A binder at this site faces oily side chains mixed with charges and exposed backbone. Covering the oily parts can pay, but a polar group cut off from water needs a new partner. The target is a YgjP-like metallopeptidase domain-containing protein from unclassified Elusimicrobiota, possibly just one domain of it, and the binder is an 83-residue minibinder. All structures and binding effects here are predicted by computer, not measured in a laboratory.

Target sequence: MIRLVSDVKLFLQALSREFPDVFSPPQPRRLARKACAAGEPALRGEAREKFAERVAHWSGKMGVRANQIRIKDQKSLWGSCSVQGNLNFNWRIIMAPEGIVDYIVIHELAHLLEMNHSPRFWRHVEAWCPDWRTHRGWLRANSGFLRALRYRNMLINK

Starting design: MMSKSENEKLARKLLKQAIEDDDPALHIGLIYFARENGIKLSEEDEKKFEEYKKAIEGDDEDLDDDEKEYKKGLRKLLKFLGL

This is the structural model for those sequences.
Amino acid sequence: MIRLVSDVKLFLQALSREFPDVFSPPQPRRLARKACAAGEPALRGEAREKFAERVAHWSGKMGVRANQIRIKDQKSLWGSCSVQGNLNFNWRIIMAPEGIVDYIVIHELAHLLEMNHSPRFWRHVEAWCPDWRTHRGWLRANSGFLRALRYRNMLINK
Amino acid sequence: MMSKSENEKLARKLLKQAIEDDDPALHIGLIYFARENGIKLSEEDEKKFEEYKKAIEGDDEDLDDDEKEYKKGLRKLLKFLGL
């Protein structure tokens, strides 16, 4: 069916129905333009301010206290929580919708209460982020795009 | 149904958009469409496709579970299209 289609719109519609997990709407164009315009130092500064604000907000509500907040470009993780209570966040997450940012913050703060991804851990997450499954789905669908944002392209915009 | 000329014009516009948006799934699909319909690809289109294919077929080091699933989906897309 797909291989016989000579109309580009119909072909792409059929292909996106067959592979919904890898196709996404043009929302990434706006996100990519923000990353290209800002450059990494500005994005890291913006991320520091945003995560400091959101961690303070959610840690107060959740009744927990983080030790340090660090902004990183961790290749395998969007965020992490050490046993000492140090929170690390990948700056690329600020390119995501605010609900995603809050989900990641709540997720890492929940590790201050439960270090592994047990049912108890997810109960902590759900208590403060009832839409967490939707947000995890969004990250799954868009992780490749977020990881593909390149410093090289951002630096060319002089 | 759009004319051959209209489809070619739109496909070229979308190829440009896919590169600008860094959208591997769209780019891969359009590469396949162009080849199947006799639409000539630029050096930039071909170079970008090879970059995507190399990245998609490379190792999964430093990827979380969500990134592995996305990359696995892109591999399935390549295989489905015979690319």

A letter with a number, such as V22, always means a target residue, while binder residues are given by position. Each round makes substitutions in the running best, initially the starting design, and is compared with it.

## Round 1

Q: The L at position 74, in the binder's fourth helix, packs against V22. What does L to M do here?

A: Predicted affinity is about the same, so the starting design stays. The pose shifts, but M still meets V22, probably serving as an equivalent oily partner.

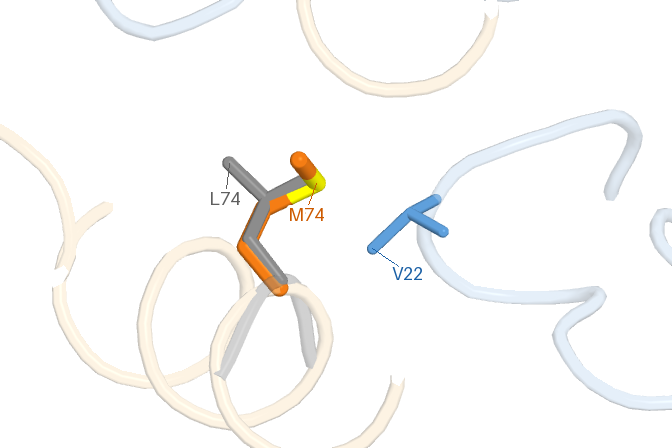
L to M at position 74 beside V22, with the old side chain gray, the new one orange and target residues blue. The close-ups each come from a single predicted structure, whose polar contacts are dashed; the text goes by what most predictions agree on, which may be fewer bonds.

## Round 2

Q: What if L to M at position 74 comes with M to K at position 2, where the first helix rests on K9?

A: Again predicted affinity hardly moves, and neither is kept. M retains V22, while K leaves K9 and only grazes D7, suggesting that the K9 contact matters little.

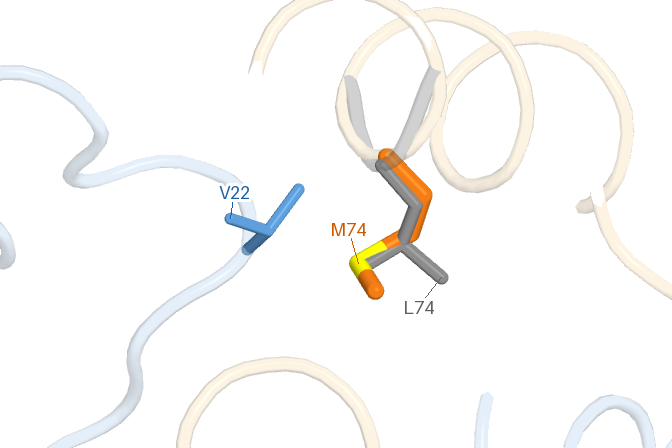
L to M at position 74, with V22.

## Round 3

Q: The E at position 67, in the fourth helix, has no steady target contact. How does E to V fare?

A: The design is predicted to bind more tightly and becomes the running best. V lightly touches M95, F145, L146 and L149. The pose shifts, and the D at position 22 gains hydrogen bonds to S143 and the G144 backbone. Removing a charge beside an oily patch probably lets the surfaces settle together.

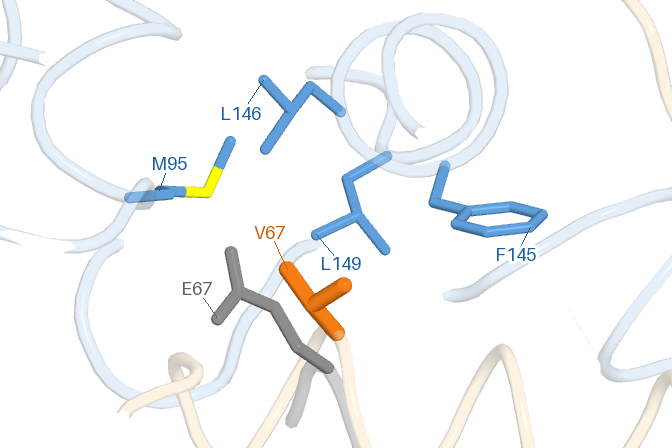
E to V at position 67, with M95, F145, L146 and L149.

## Round 4

Q: In the first helix, position 10 touches V8 and K9, and position 14 touches V8. What follows from L to M at position 10 and L to Y at position 14?

A: Predicted affinity is essentially unchanged, and the running best stands. Both keep their partners, and Y adds L12 and P26. The pose shifts and position 22 loses its hydrogen bonds, so gains and losses may cancel.

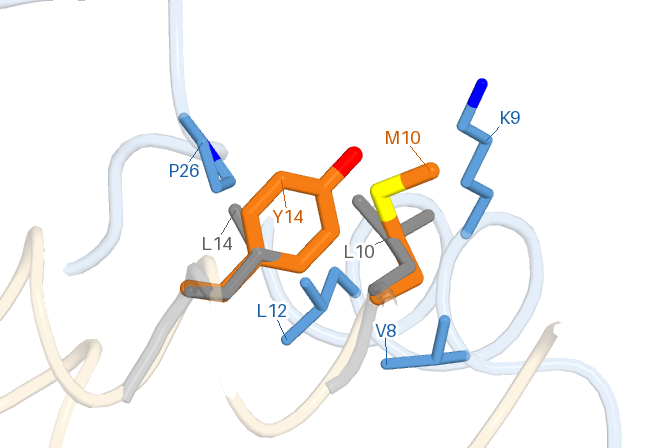
L to M at position 10 and L to Y at position 14, with V8, K9, L12 and P26.

## Round 5

Q: Position 33, in the second helix, covers S6, D7, V8 and F11, and position 56, in the third, meets F145. What about F to N at position 33 with I to L at position 56?

A: Predicted affinity is higher, and both are carried forward. N hydrogen-bonds to the backbone of V5 and S6 while still touching V8 and F11, and L stays on F145. Elsewhere, position 64 gains a backbone hydrogen bond with M95. A small amide plausibly suits the exposed loop backbone, though neither substitution is tested alone.

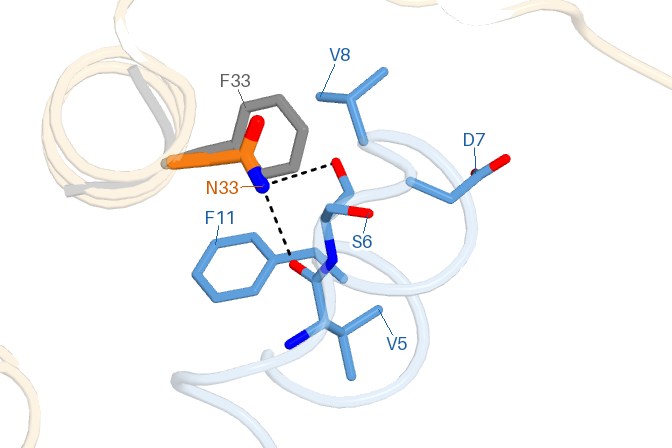
F to N at position 33, with V5, S6, D7, V8 and F11.

## Round 6

Q: Position 2 still touches K9, and position 74 now meets both V22 and F145. What do M to K at position 2 and L to M at position 74 do in this setting?

A: This design is predicted to bind more tightly and becomes the running best. K has no steady contact, and M keeps both partners. Position 21 gains a salt bridge with K75, and position 60 a hydrogen bond to W138. The pair's own contacts do not explain the gain, but the contrast with round 2 suggests that context matters.

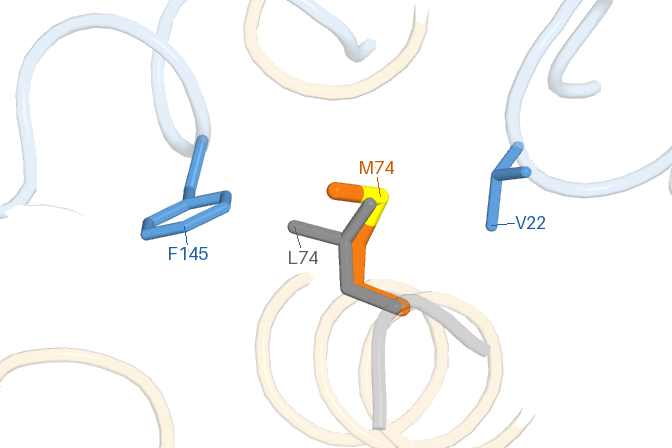
L to M at position 74, with V22 and F145.

## Round 7

Q: Position 33 bonds to the V5 and S6 backbone, while position 52, in the third helix, grazes F145. What happens with N to W at position 33 and Y to V at position 52?

A: Predicted affinity is lower, and both are dropped. V still grazes F145. W keeps the V5 bond but loses the one to S6, and positions 7 and 14 stop packing on V8. The large ring may crowd this loop.

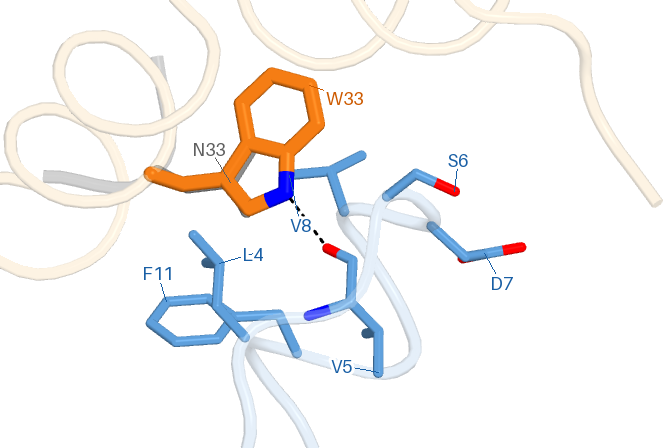
N to W at position 33, with V5, S6, V8 and F11.

## Round 8

Q: Two loop residues change: D to Q at position 22, which bonds to S143, G144 and R147, and L to F at position 63, which lies on P97 and W138. What is the effect?

A: The variant is predicted to bind much more weakly and is set aside. F keeps both partners. Q hydrogen-bonds to R147 and the K75 backbone, but loses S143, G144 and the salt bridge to R147. Losing the short, charged side chain is a likely cause, though F may contribute.

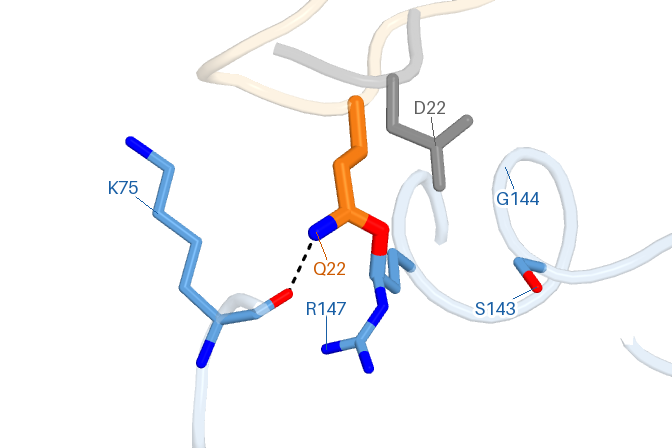
D to Q at position 22, with K75, S143, G144 and R147.

## Round 9

Q: Position 33 holds the V5 and S6 backbone, and position 67 now packs on M95. What comes of N to F at position 33 with V to E at position 67?

A: Predicted affinity is far lower, so neither is kept. No reliable pose emerges. Restoring these starting residues presumably removes backbone hydrogen bonds and returns a charge to an oily patch.

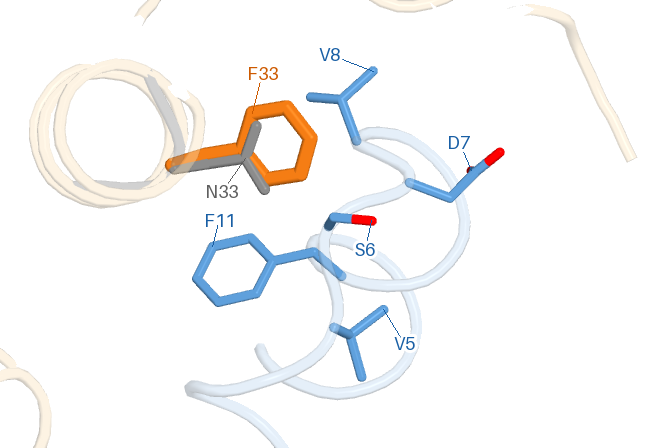
N to F at position 33, laid onto the earlier pose, with V5, S6, V8 and F11.

## Round 10

Q: Position 60, in a loop, touches P97 and bonds to W138. Position 70, in the fourth helix, bonds to the V22 backbone and packs on V22, P25, F145 and A148. How do D to S at position 60 and Y to F at position 70 compare?

A: There is little change in predicted affinity, and the running best remains. S merely brushes P97, while F keeps V22, F145 and A148. Both hydrogen bonds disappear, so neither seems essential.

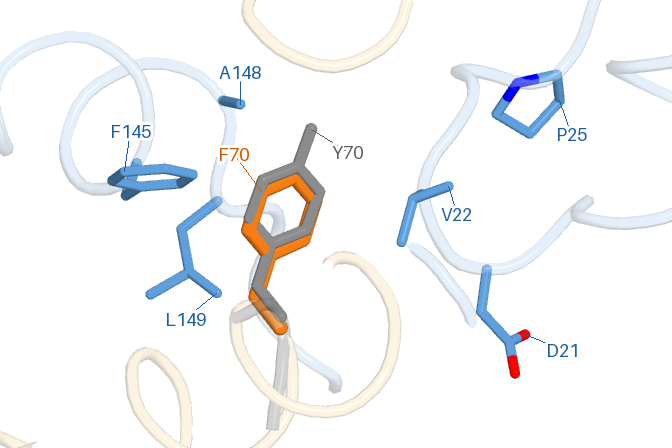
Y to F at position 70, with V22, P25, F145 and A148.

## Round 11

Q: Position 20, in the first helix, brushes K75. Position 64, in a loop, makes a salt bridge with R30 and a backbone hydrogen bond with M95. What about E to D at position 20 and D to P at position 64?

A: Predicted affinity is much lower, and the pair is discarded. D still brushes K75. P touches M95 but loses both polar links, and neighboring positions 60 and 62 lose hydrogen bonds too. Lacking a charge and a backbone NH, P is the likelier cause.

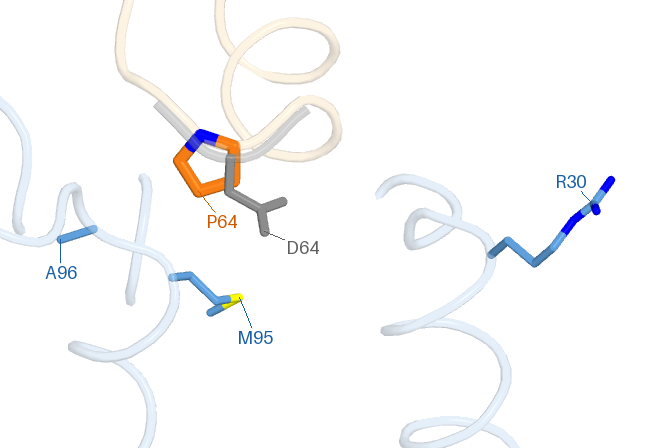
D to P at position 64, with R30, M95 and A96.

## Round 12

Q: Position 24, in the second helix, sits on G144 and F145, and position 56 also meets F145. What do P to N at position 24 and L to I at position 56 bring?

A: The design is predicted to bind far more weakly and is not retained. I keeps F145, but N scarcely reaches either partner. The rigid, nonpolar ring of P may fit better here, although reversing the round 5 substitution at position 56 could also count.

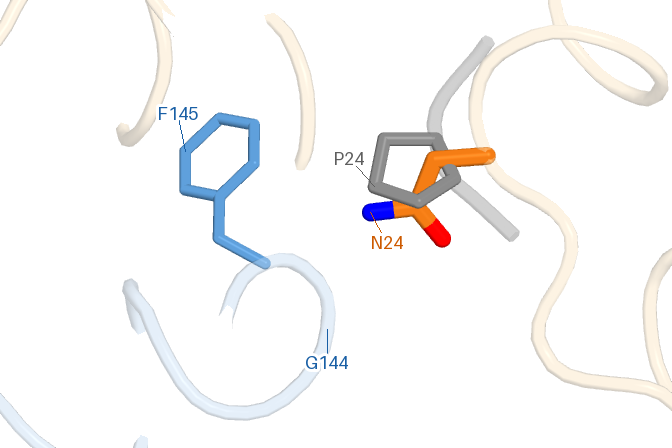
P to N at position 24, with G144 and F145.

## Round 13

Q: Position 70 lies among V22, P25, F145 and A148 and bonds to the V22 backbone. What does Y to W do on its own?

A: Predicted affinity is far lower, so Y stays. W keeps the hydrogen bond but loses P25, and position 21 loses its K75 salt bridge. Since F also loses P25 in round 10 without a predicted penalty, the bulk of W is the more plausible problem.

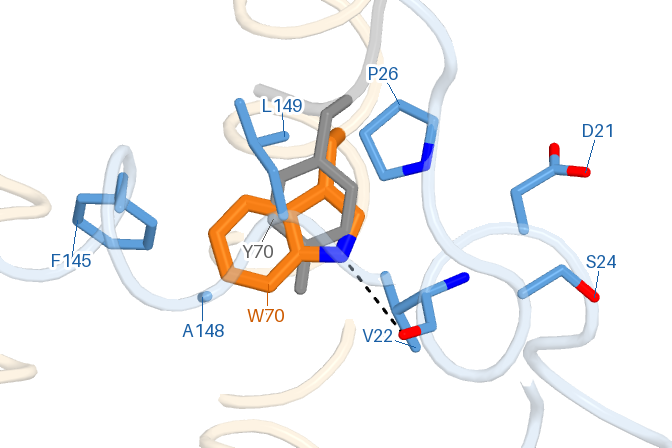
Y to W at position 70, with V22, F145 and A148.

## Round 14

Q: Position 48, in the third helix, only just reaches R140. What is the result of K to R?

A: Predicted affinity stays about level, and K remains. R adds a hydrogen bond to the R140 backbone, which may be worth little more than the bonds to water it replaces.

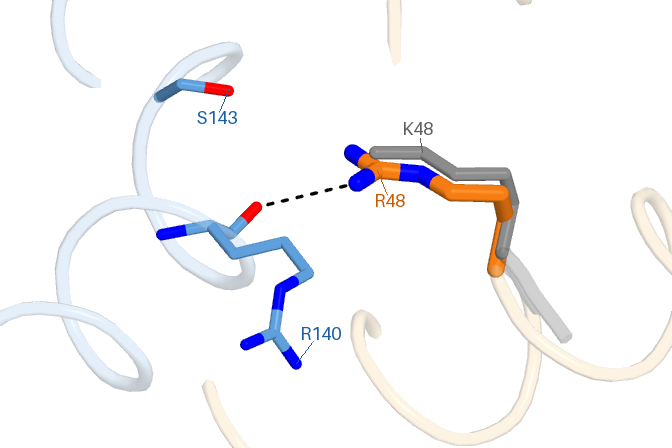
K to R at position 48, with R140 and S143.

## Round 15

Q: Positions 70 and 74 both pack on V22 and F145. What happens with Y to F at position 70 and M to L at position 74?

A: The variant is predicted to bind more weakly and is dropped. Both keep their packing, but the V22 hydrogen bond goes, as do bonds from position 32 to R3 and position 33 to S6. Round 10 tolerates those same losses, so suspicion falls on L or the combination, for reasons the contacts leave unclear.

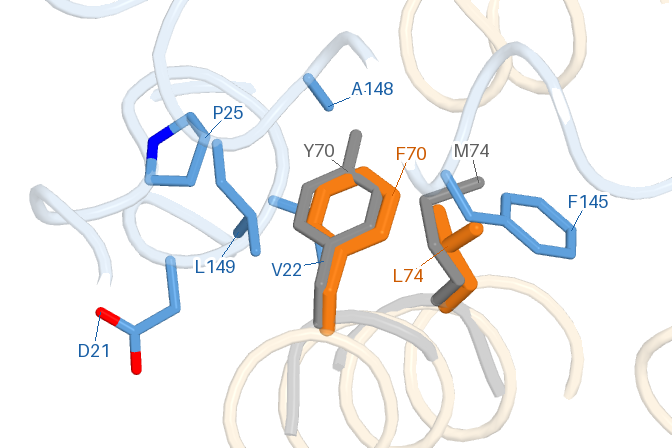
Y to F at position 70 and M to L at position 74, with V22, P25, F145 and A148.

## Round 16

Q: Position 33 bonds to V5 and S6, while position 81, in the fourth helix, lightly touches R3, F11 and L15. How do N to R at position 33 and L to G at position 81 fare?

A: Predicted affinity is much lower, and neither goes forward. R keeps the S6 bond but loses V5, and G only grazes R3. Like W, R may be too large here, while G may loosen the helix.

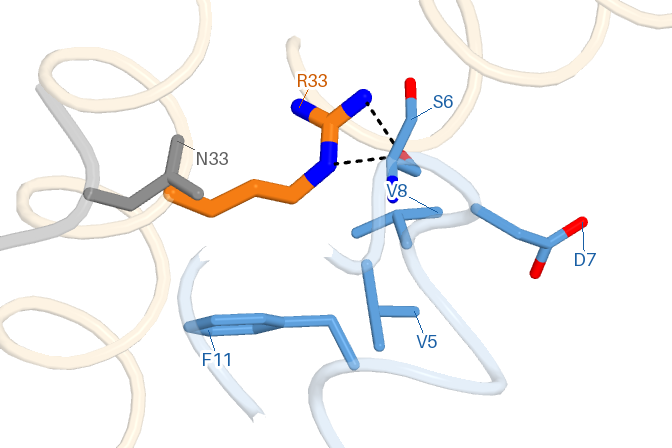
N to R at position 33, with V5, S6, V8 and F11.

## Round 17

Q: Position 63 rests on P97 and W138, and position 64 links to R30 and M95. What about L to R at position 63 with D to E at position 64?

A: This pair is predicted to bind far more weakly and is discarded. The complex cannot be placed with confidence. A charge against two nonpolar rings, or a longer acid reaching for R30, might disrupt the loop's fit.

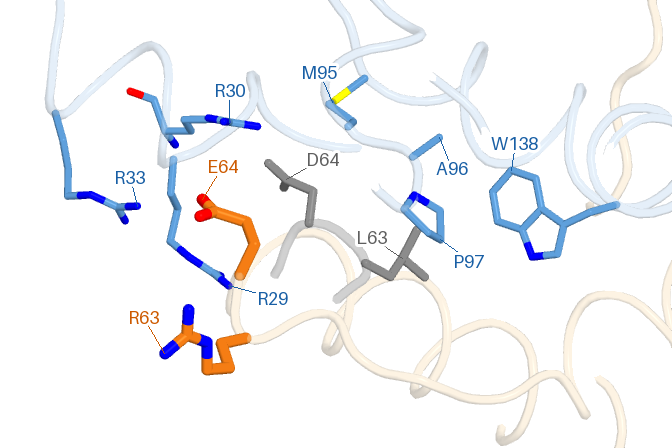
L to R at position 63 and D to E at position 64, laid onto the earlier pose, with R30, M95, P97 and W138.

## Round 18

Q: Position 30, in the second helix, packs on L12. Position 66, in the fourth, touches P28 and holds R29 by a salt bridge and a hydrogen bond to its backbone. What follows from L to F at position 30 and D to W at position 66?

A: Predicted affinity is far lower, and the running best stands. No dependable pose results. W cannot make the salt bridge, and either ring might crowd its surroundings.

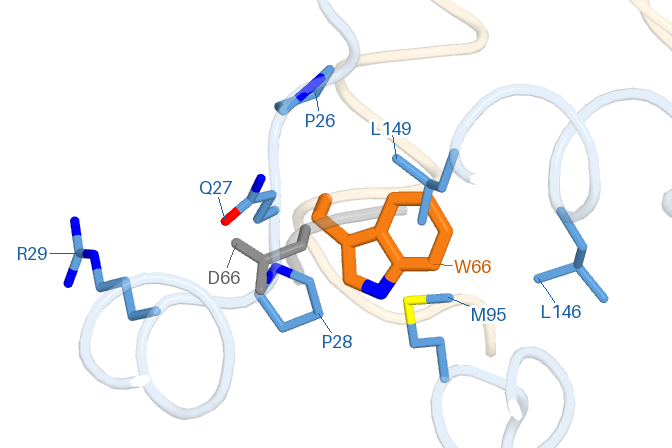
D to W at position 66, with P28, R29 and M95.

## What the target wants

The best design overall comes from round 6 and is predicted to bind much more tightly than the start. It carries M to K at position 2, F to N at position 33, I to L at position 56, E to V at position 67 and L to M at position 74.

Final design: MKSKSENEKLARKLLKQAIEDDDPALHIGLIYNARENGIKLSEEDEKKFEEYKKALEGDDEDLDDDVKEYKKGMRKLLKFLGL

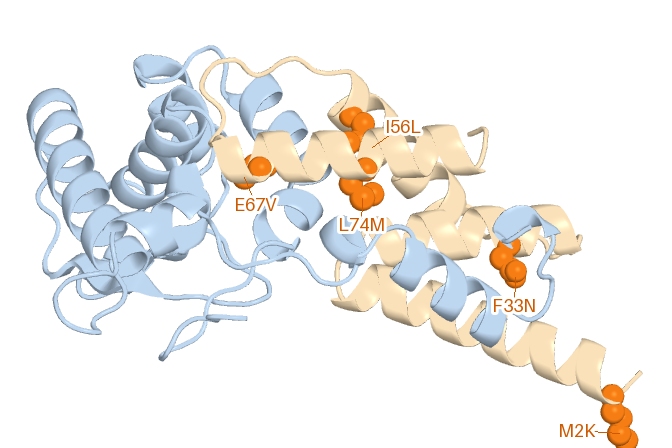
The final complex, with the target pale blue, the binder pale orange and side chains that differ from the start as orange spheres.

The predictions favor nonpolar contact around M95, F145 and V22: V at position 67, P at position 24, L at position 56, Y at position 70 (where F can be tolerated) and M at position 74. L at position 63 covers P97 and W138. Further oily contacts come from positions 10 and 14 on V8, 26 and 30 on L12, and 77 and 80 on L15 and F19.

Around this packing, the predictions favor short polar side chains: N at position 33 for the V5 and S6 backbone, and D at positions 22, 64 and 66 for R147, R30 and R29. Most of these preferences are inferred from paired substitutions, so they are less certain than the two isolated lessons, which are to avoid E at position 67 and W at position 70. The predictions also discourage large residues at position 33 and replacing those three acids, and an extra hydrogen bond alone need not raise predicted affinity.